# Nanobody replacements against a bacterial GIY-YIG domain-containing protein

Target, a bacterial GIY-YIG domain-containing protein: MNNTMIEYNEGSHIYYVYIITNKYRSTYYIGITNNLSIRLQQHKENIEKGIKTFASKYNIEFLVYYEKFTWVQLAIAREKELKGWRREKKLDLIKSFNDNFEFLNNRFVKDNAIPPVSE

Starting nanobody (VHH): QVQLQESGGGLVQAGESLRLSCAASGGTISRYNMGWFRQAPGKEREFVASIFALGSPLYAMDFVKGRFTISRDNSKNTLYLQMNSLKPEDTAVYYCAASEGGGSIDSPENVDYWGQGTQVTVSS

Modelled complex:
Amino acid sequence: MNNTMIEYNEGSHIYYVYIITNKYRSTYYIGITNNLSIRLQQHKENIEKGIKTFASKYNIEFLVYYEKFTWVQLAIAREKELKGWRREKKLDLIKSFNDNFEFLNNRFVKDNAIPPVSE
Amino acid sequence: QVQLQESGGGLVQAGESLRLSCAASGGTISRYNMGWFRQAPGKEREFVASIFALGSPLYAMDFVKGRFTISRDNSKNTLYLQMNSLKPEDTAVYYCAASEGGGSIDSPENVDYWGQGTQVTVSS
Repeated sequence: MNNTMIEYNEGSHIYYVYIITNKYRSTYYIGITNNLSIRLQQHKENIEKGIKTFASKYNIEFLVYYEKFTWVQLAIAREKELKGWRREKKLDLIKSFNDNFEFLNNRFVKDNAIPPVSE
Repeated sequence: QVQLQESGGGLVQAGESLRLSCAASGGTISRYNMGWFRQAPGKEREFVASIFALGSPLYAMDFVKGRFTISRDNSKNTLYLQMNSLKPEDTAVYYCAASEGGGSIDSPENVDYWGQGTQVTVSS
């Protein structure tokens, strides 16, 4: 250890705590992942395939908020706190970042991935 | 665009306490994720603590947890770091940091605005 702190410079150093909603912005789901691009695709695919999850049941796939972390323990602590919040407090948090509740999926799903299809 | 100015650093003895302040101008701190980082000589800037627009503060691993407390006073537009039971290994330049929107504050790459830093030196 040589008086140095333990270094962590492994691959997947980015963790996301995120909030998704349905197209009506009426129901919210909080998740954690080390790859938000893949996770958003999974949410969409689960809906298309009828997989029985909470997000799939309520057509929750649209990203409205996210936080990036390099420390998984911090991401886990934050996710747990957010999951305990009432809806109004979650909405207040989203508004501090994303006033219009715009869907942010295209920040993670690019042209070289499956793009959003026509409505 | 927010500007950040740290103060409150100095020379203290091990075991003593120090409170750092970060005054913000050009923006309202309650709308940013705010945090503290530190940089010891020859080392990279490392995360100390953060406070989000909403929610509980987060602290770097166990080496600062329980000794340091991040807080803010929105009426004074000021962020604080209370540092208790200081140790020589806490010697560093301490930086105030702010991030817009969904950026994490636990990594220097995601910080949008930095202060100039304040030196904290803890003698044994």

The site spanned a strand, a loop and a helical surface of the target. In the binder's CDR2, F52 lay against target E67, F69 and R78, L54 sat among target W85, K89, D92 and L93, and S56 hydrogen-bonded to target E81. In CDR3, S104 and N110 hydrogen-bonded to target K68, and D106 to the backbone of target T70 and W71. Binder F47 and L58 covered target L74.

Residues are numbered sequentially along each chain, not by an antibody scheme. All structures and binding changes were computed, with nothing measured in the lab. Each variant was built on the baseline, the best design so far.

## G55V+G101V

This variant was predicted to impair binding severely. Binder G55 had grazed target R78, E81 and W85, and G101 in CDR3 had grazed target F97. With both valines, the nanobody could not be placed reliably. A branched side chain may not fit the CDR2 loop at 55, though neither replacement was tried alone.

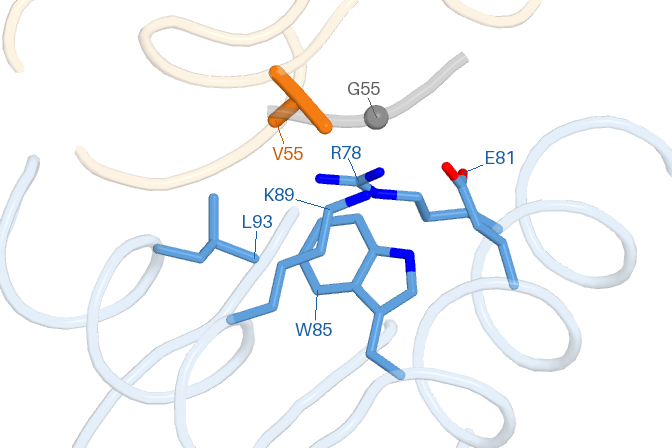
Binder G55V near target R78, E81 and W85, with the old side chain gray, the new one orange and target residues blue. These views use one predicted model apiece and draw its polar contacts as dashes; the text counts only contacts that most of the models share.

## F52R+L54Y

A much weaker binder was expected from these CDR2 replacements. No dependable pose remained to compare with the original packing. Arginine may have been repelled by target R78, and tyrosine may have been too bulky for the leucine's place beside target W85 and L93.

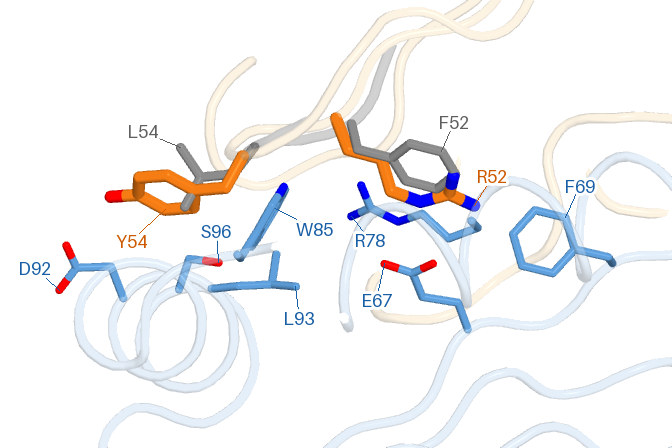
Binder F52R+L54Y with target E67, F69, R78, W85 and L93.

## L54Y+L58G

This pair was expected to reduce affinity. The pose shifted: Y54 still touched target W85 but left D92 and L93, and its backbone hydrogen bond moved from target R78 to K89. G58 gave up the leucine's contact with target L74, and binder S56 lost a hydrogen bond to target E81. Either replacement could have unseated CDR2.

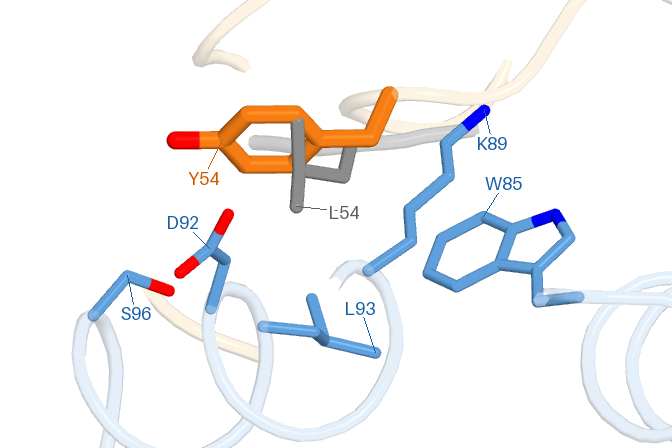
Binder L54Y with target W85, K89, D92 and L93.

## G55P+L58F

Predicted binding fell sharply. The model found no convincing arrangement for the complex. Proline restricts the backbone where glycine had allowed a close approach to target E81 and W85, while phenylalanine may have crowded target L74, the leucine's partner.

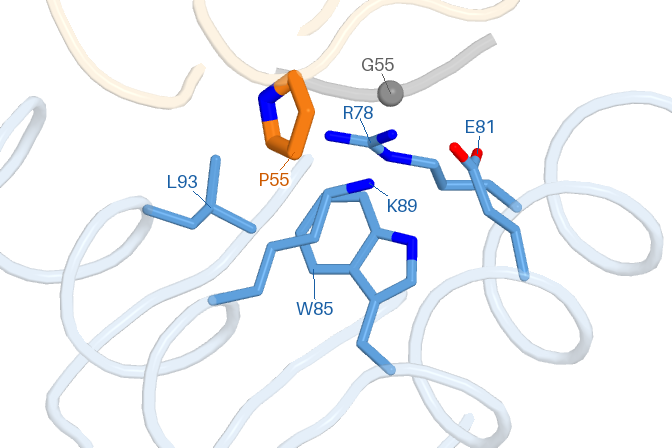
Binder G55P near target R78, E81 and W85.

## G101I+N110F

These CDR3 replacements were predicted to improve binding, and the variant became the baseline. Where glycine had only brushed target F97, I101 rested against both S96 and F97. F110 exchanged the asparagine's hydrogen bond to target K68 for packing against target I14, K68, F69 and T70.

Burying more nonpolar surface probably outweighed the contacts that binder F52, S104 and D106 lost with target E67, K68 and T70, respectively. The two replacements' contributions could not be separated.

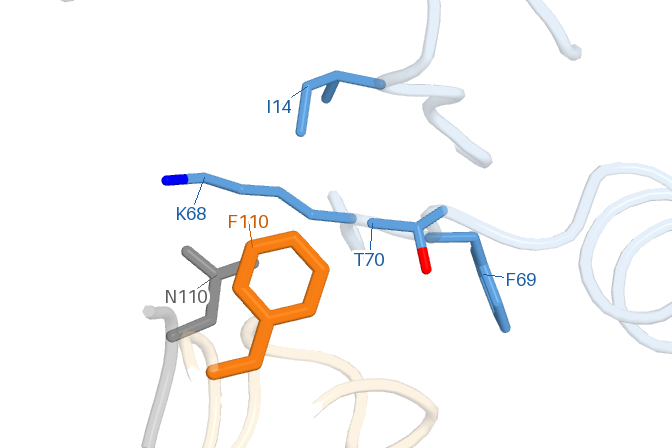
Binder N110F with target I14, K68, F69 and T70.

## L54I+S99Q

The variant was expected to be a stronger binder, and both replacements were carried forward. I54 kept the backbone hydrogen bond to target R78 and the packing with target W85, D92 and L93. It also reached target K89, which the baseline's leucine no longer did. Position 99 in CDR3 made no lasting target contact before or after.

Elsewhere, binder D106 regained packing with target T70 but lost a backbone hydrogen bond to W71, and binder S104 lost its backbone pairing with target K68 and its contact with F69. Isoleucine may have fitted the helical surface better, although an indirect effect of Q99 remained possible.

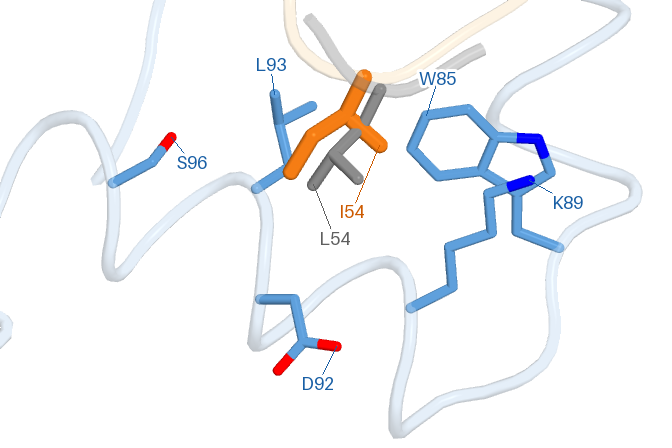
Binder L54I with target W85, K89, D92 and L93.

## F52E+D106L

These replacements were expected to reduce affinity greatly. No reliable pose emerged. Glutamate removed the aromatic ring that had lain against target F69 and R78. Leucine could not reproduce the aspartate's hydrogen bonds to target T70 and the T70–W71 backbone, so both binder loops may have lost an anchor.

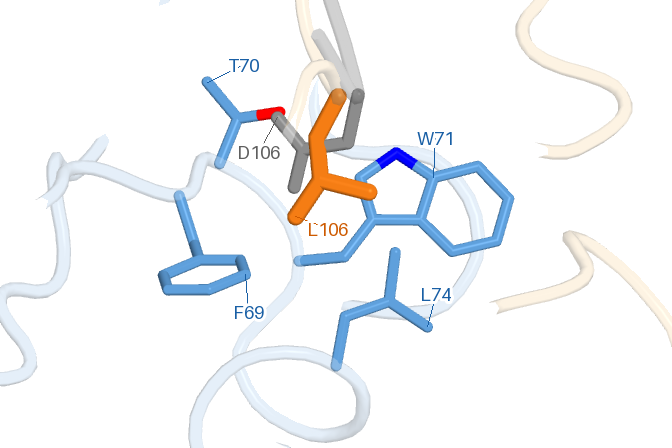
Binder D106L, laid onto the earlier design's pose, with target F69, T70, W71 and L74.

## S56T+D106I

Binding was predicted to be badly impaired. The nanobody's position became uncertain, leaving only the old contacts to interpret. Isoleucine, like leucine, offered no side-chain acceptor for the target T70–W71 backbone. Threonine retained a hydroxyl like the one that had bonded to target E81, but its added methyl could also have interfered.

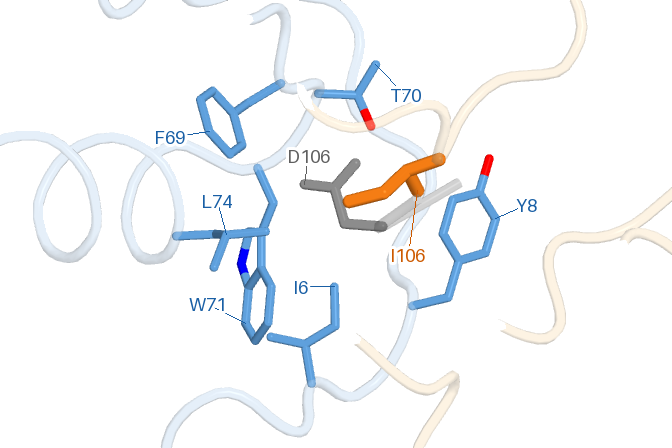
Binder D106I with target F69, T70, W71 and L74.

## F52Y+G102K

This variant was expected to be a far weaker binder. Y52 stayed against target R78 but left F69, which binder S104 now touched. In CDR3, G102 had skimmed target Y65 through K68 and F97. K102 settled against target F97, while binder I101 lost that contact. Disturbed packing at both target phenylalanines may have mattered, but these modest changes did not fully explain so large a drop.

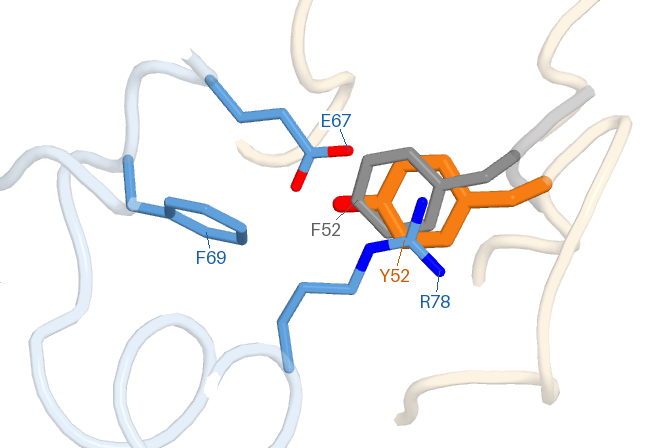
Binder F52Y with target E67, F69 and R78.

## G55Y+S56H

A large loss of affinity was predicted. The complex could not be modelled with confidence. Two adjacent rings may have overfilled the space where binder G55 had approached target R78, E81 and W85, and histidine removed the serine hydroxyl that had bonded to target E81.

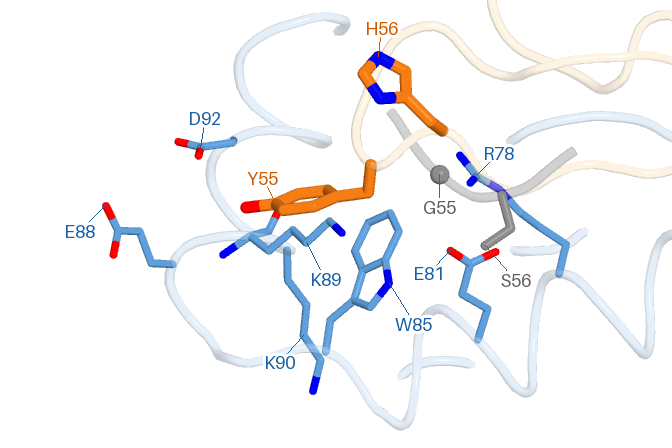
Binder G55Y+S56H, laid onto the earlier design's pose, with target R78, E81, W85 and K89.

## F52W+G55Y

The pair was predicted to impair binding heavily. It yielded no trustworthy pose. Tryptophan kept position 52 aromatic but enlarged the ring facing target F69 and R78, and tyrosine added bulk where glycine had none. Crowding at either position was plausible.

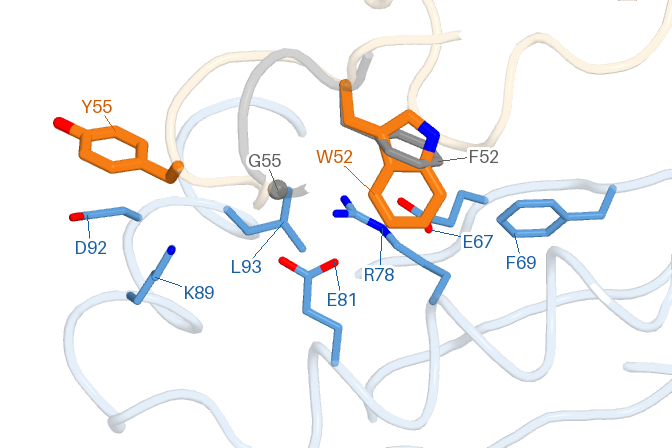
Binder F52W+G55Y, laid onto the earlier design's pose, with target F69, R78, E81 and K89.

## F52D+I54Y

Affinity was expected to fall steeply. The model did not settle on a binding mode. A short, charged aspartate probably could not cover target F69 and R78 as phenylalanine had, and tyrosine again replaced an aliphatic side chain that had nestled against target W85 and L93.

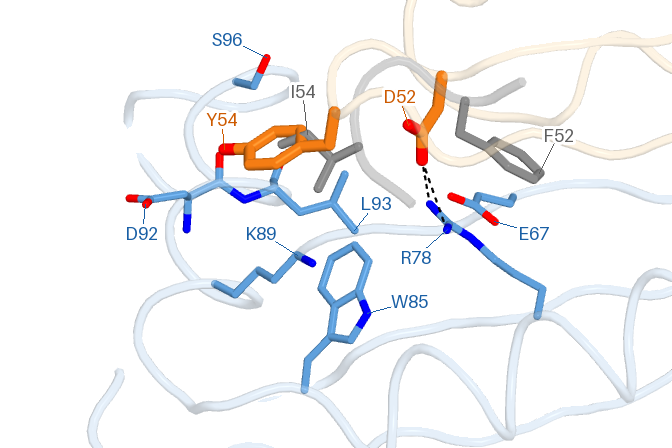
Binder F52D+I54Y with target E67, R78, W85 and L93.

## I54Y+D106M

This combination was expected to make a much weaker binder. Its new contacts could not be assigned reliably. Methionine is flexible but lacks the carboxylate that had engaged the target T70–W71 loop. Tyrosine, taking the isoleucine's place near target W85, may have contributed as well.

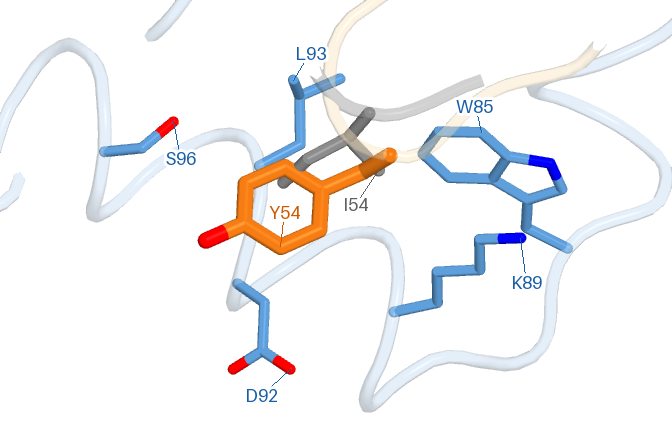
Binder I54Y with target W85, K89, D92 and L93.

## S56D+S104G

These replacements were expected to enhance affinity and entered the baseline. D56 kept the backbone hydrogen bond to target E81 and packed against it, but lost the serine's side-chain bond and brought two negative charges close together. That contact did not readily explain the gain.

G104 gave up the serine's hydrogen bond and packing with target K68, while neighbouring binder G103 formed a backbone-to-backbone hydrogen bond with that residue. Binder L58 and F110 both gained contact with target F69. Glycine may have let CDR3 settle better along the strand, although its effect was not isolated.

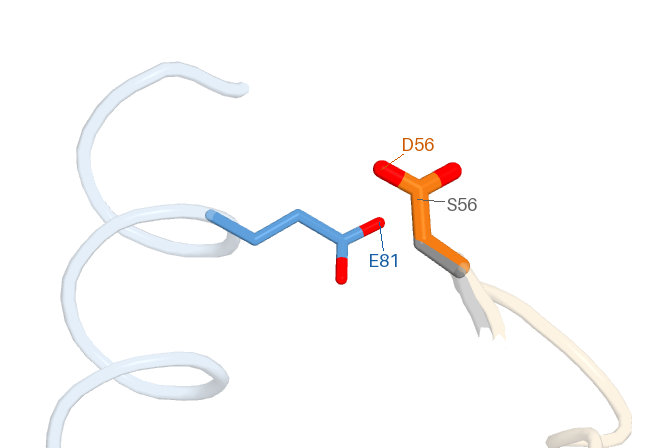
Binder S56D beside target E81.

## L58M+D106V

The variant was predicted to impair binding greatly. M58 kept target L74 and reached A77 and R78, but left F69. V106 touched only target L74, losing the aspartate's hydrogen bonds and packing along target F69–W71. Binder G103 also lost its bond to target K68, and framework M61 its contact with target Q73. This pattern suggested that D106 had helped hold CDR3 in place, though M58 may have shared responsibility.

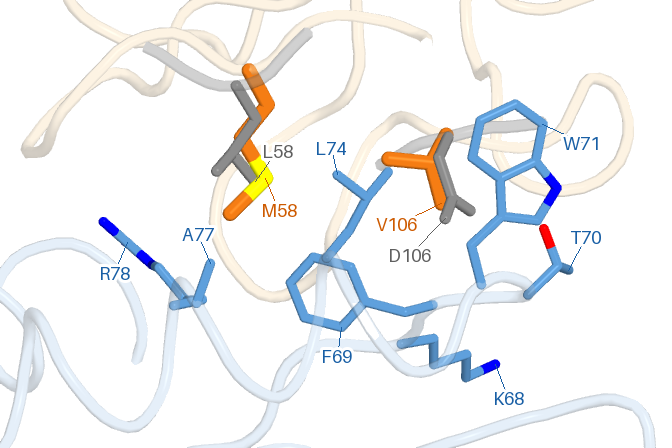
Binder L58M+D106V with target F69, T70, W71, L74, A77 and R78.

## L54I+S56D+S99Q+G101I+S104G+N110F

The best design combined these replacements. It had a confidently modelled interface and was expected to be a far stronger binder than the starting nanobody.

Final sequence: QVQLQESGGGLVQAGESLRLSCAASGGTISRYNMGWFRQAPGKEREFVASIFAIGDPLYAMDFVKGRFTISRDNSKNTLYLQMNSLKPEDTAVYYCAAQEIGGGIDSPEFVDYWGQGTQVTVSS

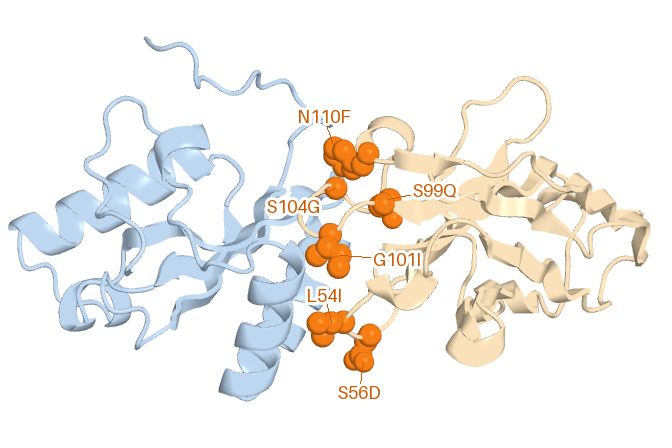
The final complex, with the target pale blue, the binder pale orange and side chains that differ from the start as orange spheres.

## What this target wants from a binder

Because replacements came in pairs, preferences at single positions remain inferences. In CDR2, the predictions favored phenylalanine at 52 against target F69 and R78, an aliphatic side chain such as isoleucine at 54 against target W85 and L93, glycine at 55, and leucine at 58 over target L74. Serine or aspartate at 56 preserved the backbone hydrogen bond to target E81.

In CDR3, they favored hydrophobic side chains at 101, facing target F97, and at 110, facing target I14 and K68–T70. Between them lay the polar anchors: binder G103 and I105 paired with the backbone of target K68, flanking a flexible G104, and D106 hydrogen-bonded to the target T70–W71 loop.

The predictions disfavored every variant with a charged or larger residue at binder position 52, tyrosine at 54, a replacement for G55 or L58, or a nonpolar residue in place of D106.